The target was a helix-turn-helix transcriptional regulator from Acidaminococcus, or possibly one domain of it. Its binding site combined the loops at both ends of the chain with a neighboring helical surface, and the binder was an 89-residue minibinder.

Target sequence: MGITFSVDMEKVYKLTQEKFWTTAELGRKAHLSQATIFSLKAKRRNASMLTVRKLAAALDVSPAEIIEK

Starting binder: SWTPEDVRVLLELALKQNPGIKRNVKDLDEYKDAAVEAVMSAETRDEIKEAARKIGRKYVKSPRAADDLAEFLVDLHAEKKEAEAEAAQ

This is the structural model for those sequences.
Amino acid sequence: MGITFSVDMEKVYKLTQEKFWTTAELGRKAHLSQATIFSLKAKRRNASMLTVRKLAAALDVSPAEIIEK
Amino acid sequence: SWTPEDVRVLLELALKQNPGIKRNVKDLDEYKDAAVEAVMSAETRDEIKEAARKIGRKYVKSPRAADDLAEFLVDLHAEKKEAEAEAAQ
């Protein structure tokens, strides 16, 4: 399906909690559905660069910080 | 704002995490240098799209992998431009 990334969702959730956000608020800020967020957390799918960008922008971090190494 | 190293790190992560695509890249270090330069120098979406297509023809064995990498470079360029726009505000 093209270039995708395994997202470090533990770090994503930690950053979300540090902002005092629910996962619903993360979804609103990142313009992502809850289904997408839960699928990434469960590792049922990888993320496109666009999805990574949306998460990183919402959390005010660089995309590289939330991609698994 | 994004530096060439920022772009290179993301490209390297993309290739590492997509080994089926990475296996289709010839002269990997030269490919990465050309791709980073294209993302950093292009001004418009059409410019990066054309540059990425030319790079794909030169360095990527599979048309499908070349299309996937070209789409990725267009996406990286868009992210770089978004970051520049946010810094300007």
């Amino acid at each position: 399906m093209g270039i995708t990334f395994s997202v470090d969702m533990e770090k994503v959730y930690k950053l979300t909690q540090e902002k005092f956000w629910t996962t619903a608020e993360l979804g609103r800020k990142a313009h992502l559905s809850q289904a997408t967020i839960f699928s990434l957390k469960a590792k049922r799918r990888n993320a496109s660069m666009l999805t990574v960008r949306k998460l990183a922008a919402a959390l005010d971090v660089s995309p590289a910080e939330i991609i698994e190494k | 704002s994004w530096t060439p190293e920022d772009v290179r790190v993301l490209l390297e992560l993309a290739l590492k995490q997509n080994p089926g695509i990475k296996r289709n890249v010839k002269d990997l270090d030269e490919y990465k240098d050309a791709a980073v330069e294209a993302v950093m120098s292009a001004e418009t979406r059409d410019e990066i799209k054309e540059a990425a297509r030319k790079i794909g023809r030169k360095y990527v064995k599979s048309p499908r992998a070349a299309d996937d990498l070209a789409e990725f470079l267009v996406d990286l360029h868009a992210e770089k431009k978004e970051a520049e726009a946010e810094a300007a505000q």

All structures and binding outcomes here were computed, and none were measured. Each round made one substitution in the current lead, the best binder up to that point.

## Round 1: Q17F

Q17, in the binder's first helix, lay against target F5 and S6 and hydrogen-bonded to the backbone of S6 and E68. Q17F was predicted to underperform the starting design. The ring touched target S6, E68 and K69, and binder E82 gained a salt bridge to target R53, but losing both hydrogen bonds probably cost more.

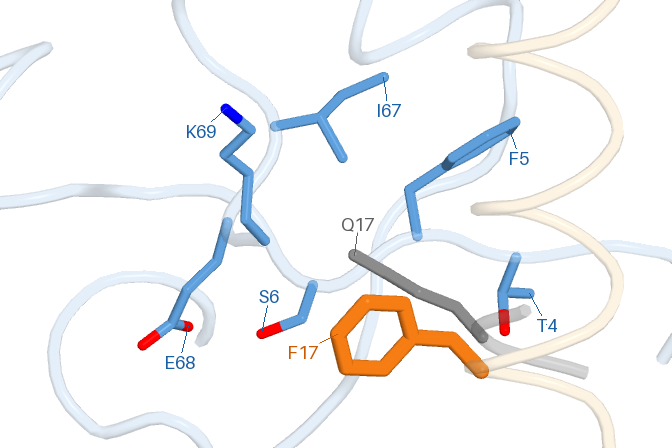
Q17F near target S6, E68 and K69, with the old side chain gray, the new one orange and target residues blue. These views use one predicted model apiece and draw its polar contacts as dashes; the discussion ignores those that don't recur across predictions.

## Round 2: L13R

Binder L13 rested against target A64, I67 and K69. With L13R, the modelled grip was about the same, so leucine stayed. Arginine hydrogen-bonded to the backbone of target A64 and I67, a gain perhaps offset by its positive charge sitting near K69.

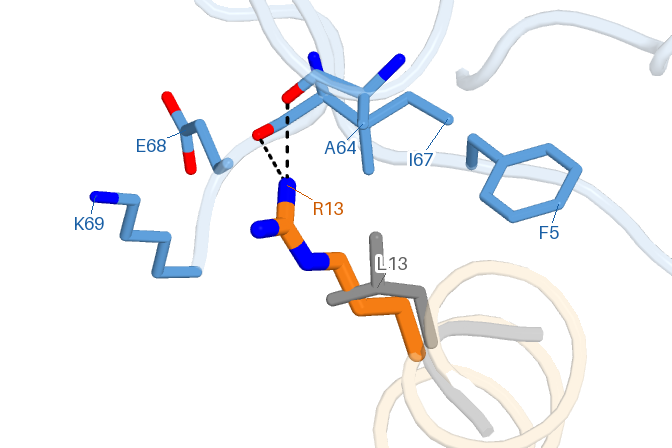
L13R beside target A64, I67 and K69.

## Round 3: E79K

E79, in the binder's fifth helix, formed a salt bridge with target R53. When E79K was made, predicted affinity fell sharply. The lysine could not be placed reliably, but swapping attraction to R53 for repulsion was a plausible cause.

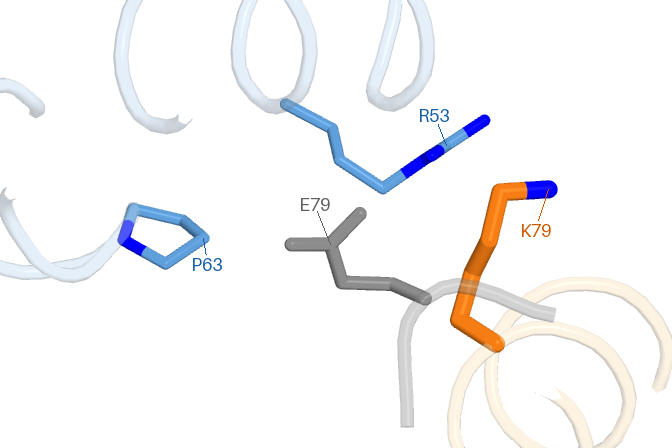
E79K with target R53 and P63.

## Round 4: Q17D

Q17D replaced the glutamine that bonded to the backbone of target S6 and E68. Computed binding was much stronger, and this design became the current lead. Aspartate kept the S6 bond and the contact with target F5. Binder L13 now reached F5 too, while binder K16 moved its backbone hydrogen bond from target K69 to E68. The shorter polar side chain may have let the helix settle more snugly.

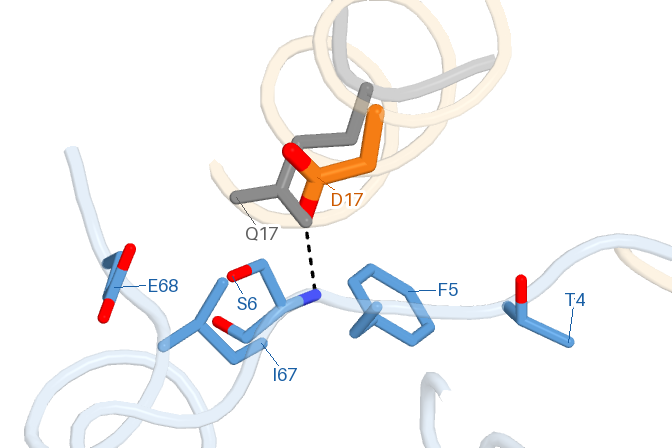
Q17D near target F5, S6 and E68.

## Round 5: E5K

Binder E5, early in the first helix, had no steady contact with the target. For the binder carrying E5K, predicted association was on par with the current lead, which was retained. Lysine found no lasting partner either, which probably explained why reversing the charge mattered so little.

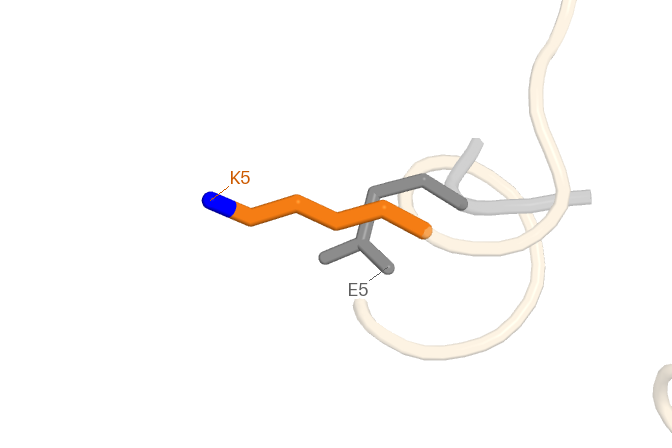
E5K, with no target residue close enough to draw.

## Round 6: K16I

Binder K16 hydrogen-bonded to the backbone of target E68 and leaned on K69. Against the current lead, K16I lost heavily on predicted binding. Isoleucine's position was uncertain, but its side chain cannot donate a hydrogen bond, which may account for the loss.

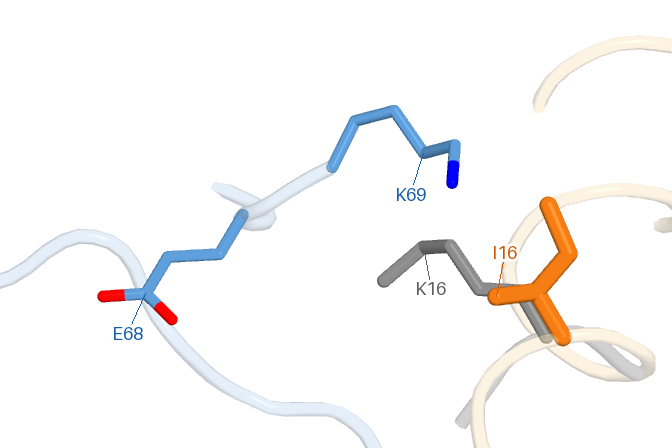
K16I beside target E68 and K69.

## Round 7: L13Y

In the current lead, L13 nestled against a hydrophobic patch of target F5, A64 and I67. L13Y underperformed by a wide margin in the predictions. No dependable arrangement emerged for tyrosine, whose rigid ring may have been too bulky here.

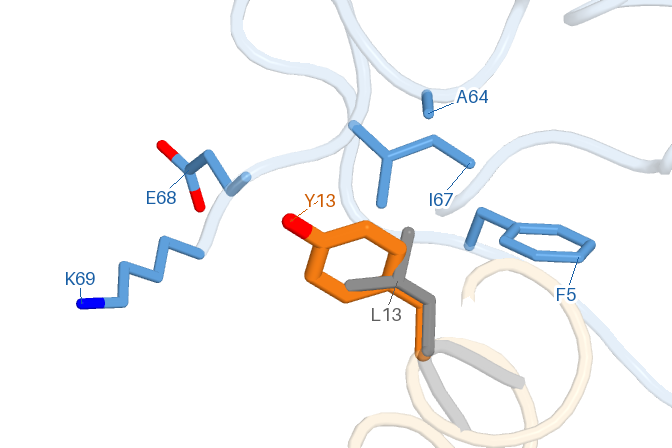
L13Y among target F5, A64 and I67.

## Round 8: L13H

L13H put a smaller, polar ring in place of the leucine touching target F5, A64 and I67. The binder was expected to grip far worse. Histidine bonded to the backbone of target S6 and E68, but both it and binder L10 lost touch with A64, and binder K16 shifted its bond back to target K69. The new hydrogen bonds apparently could not repay the disturbed packing.

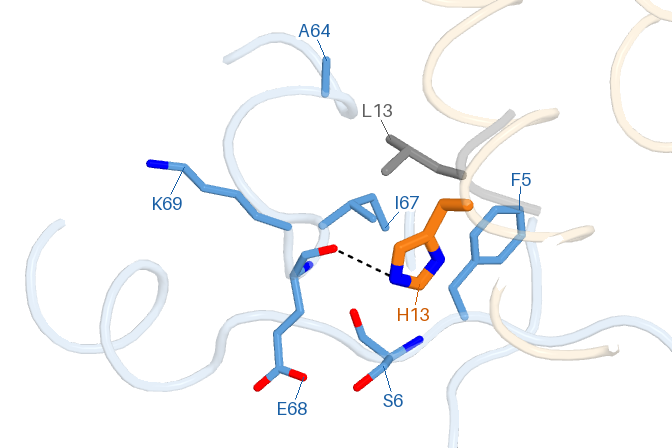
L13H near target F5, S6, I67 and E68.

## Round 9: L10K

Binder L10 covered target P63 and A64. With L10K, computed affinity dropped steeply. The model left lysine's placement unresolved, though a charge would probably be costly against these two nonpolar residues.

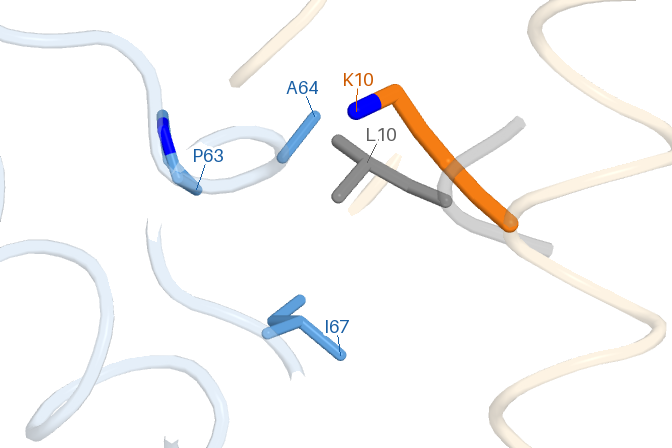
L10K with target P63, A64 and I67.

## Round 10: L13E

L13E introduced an acid where leucine had met target F5, A64 and I67. Predicted binding afterward was much weaker. Glutamate had no trustworthy pose. Being shorter than arginine, it may have been less able to carry its charge clear of the hydrophobic patch.

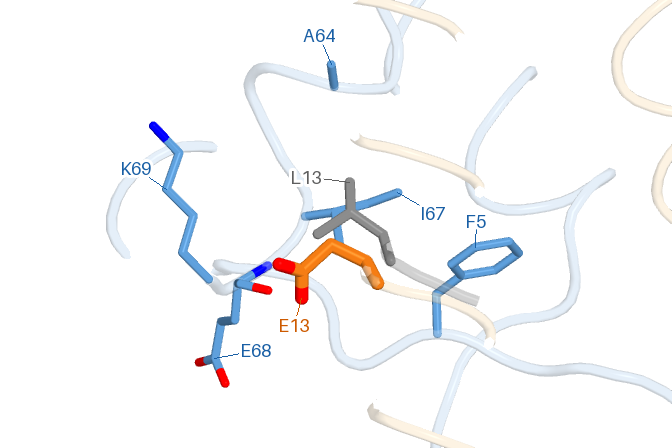
L13E beside target F5, A64 and I67.

## Round 11: F72Y

F72, in the binder's fifth helix, pressed against target I3 and F5. For F72Y, modelled association was disfavored relative to the current lead. Tyrosine kept both contacts and added target M49, but binder L13 lost contact with target F5. Accommodating a hydroxyl in these greasy surroundings may have shifted the packing.

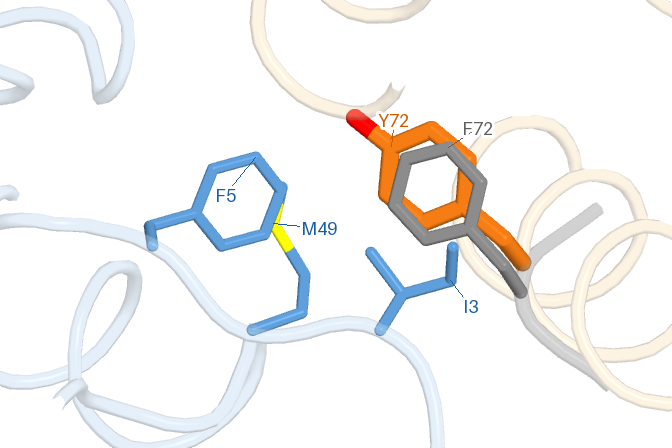
F72Y among target I3, F5 and M49.

## Round 12: E86D

Near the binder's C-terminus, E86 formed a salt bridge with target R53. E86D roughly tied the current lead on predicted binding and was not kept. The shorter aspartate made no persistent contact, suggesting that this bridge had contributed little.

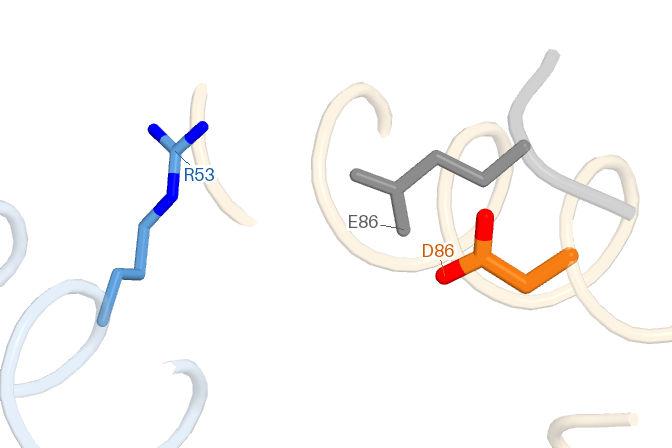
E86D with target R53.

## Round 13: E79Y

E79Y replaced the binder glutamate that lay against target R53 and paired with its charge. It was predicted to outperform the current lead and took its place, carrying Q17D along. Tyrosine gave up the salt bridge but still touched R53 and also reached target M49 and P63. Covering this wider, partly nonpolar surface was probably worth more than the charge pair.

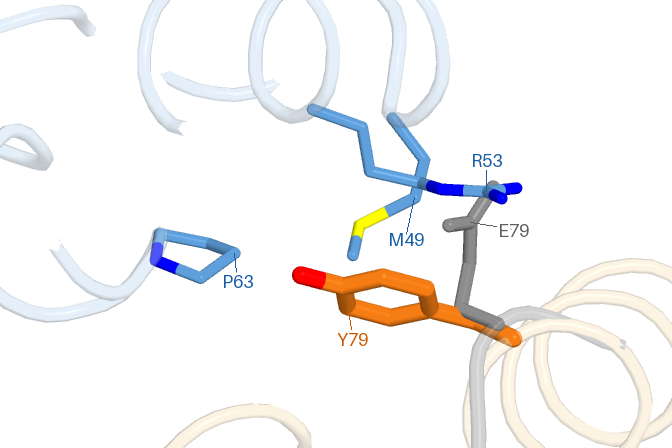
E79Y near target M49, R53 and P63.

## Round 14: L13M

Binder L13 still sat against target F5, A64 and I67. With L13M, the computed grip was worse. Methionine touched the same three residues, so the contacts did not explain the difference.

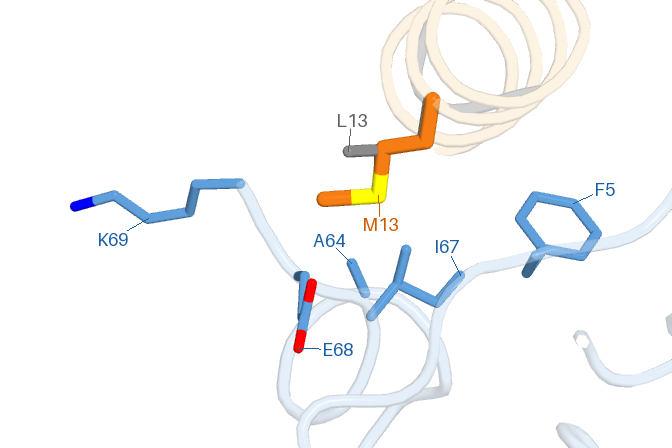
L13M among target F5, A64 and I67.

## Round 15: D17L

Binder D17 contacted target F5 and S6 and hydrogen-bonded to the S6 backbone. When D17L was made, predicted affinity plunged. Leucine touched only F5, binder L13 lost that same partner, and binder K16 let go of target E68 and K69. Binder F72 and L76 picked up target M49, but the first helix seemed to have lost a polar anchor.

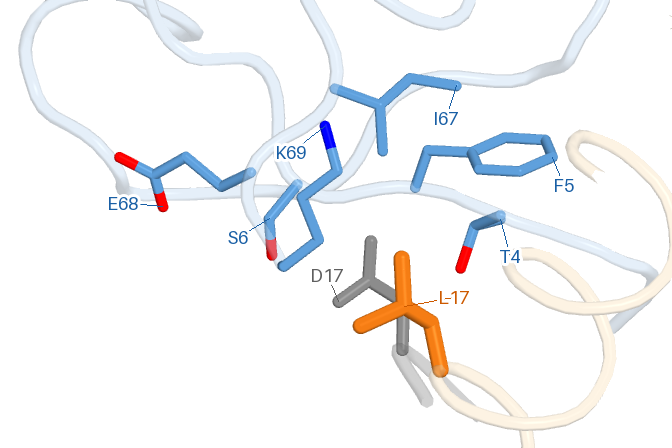
D17L beside target F5, S6 and E68.

## Round 16: E5K

E5K was tried on the lead that now included Y79, where binder E5 still had no stable partner on the target. Modelled binding was about the same, and glutamate stayed. Lysine again made no steady contact, consistent with a position outside the interface.

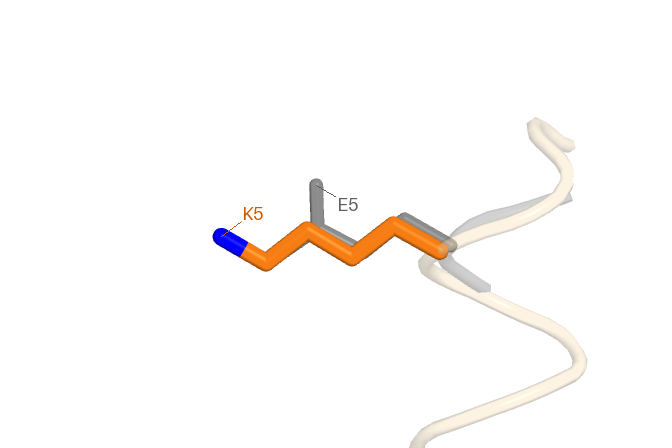
E5K, with no target residue near enough to show.

## Round 17: I21A

I21, in the binder's second helix, rested on target I3. For the binder carrying I21A, predicted association was level with the current lead, so the substitution was not adopted. Alanine only grazed I3, but binder D68 and L69 gained contact with it and may have compensated.

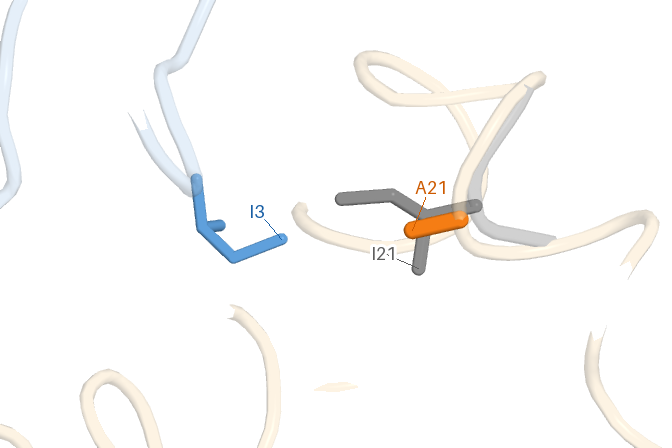
I21A next to target I3.

## The final design and what the target wants

The best design carried Q17D and E79Y. It had a confidently modelled interface and was predicted to bind far better than the start.

Final binder: SWTPEDVRVLLELALKDNPGIKRNVKDLDEYKDAAVEAVMSAETRDEIKEAARKIGRKYVKSPRAADDLAEFLVDLHAYKKEAEAEAAQ

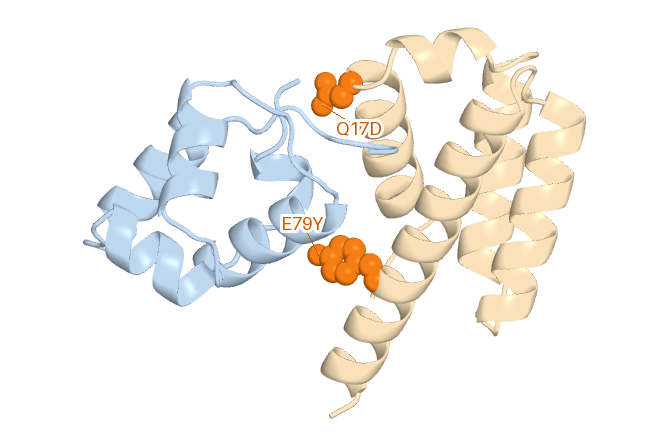
The final complex, with the target pale blue, the binder pale orange and the side chains changed by Q17D and E79Y as orange spheres.

The predictions favored a first helix that combined hydrophobic packing with hydrogen bonds to the target's backbone. Binder L10, L13 and A14 together covered target F5, A64 and I67. Nothing tried beat leucine at position 13, and only arginine matched it, in the starting design. Position 17 did best with a short, polar aspartate bonding to target S6, while binder K16 bonded to target E68. Binder N18, in the following loop, bonded to target T4 but was never varied.

On the binder's fifth helix, the predictions favored aromatic rings: phenylalanine at 72 against target I3 and F5, and tyrosine at 79 across target M49, R53 and P63. Binder positions 5, 21 and 86 tolerated the substitutions tried. The binder changes to avoid, by these predictions, were lysine at 10 or 79, a ring, an acid or methionine at 13, a hydroxyl on the ring at 72, and hydrophobic replacements for the hydrogen-bonding side chains at 16 and 17.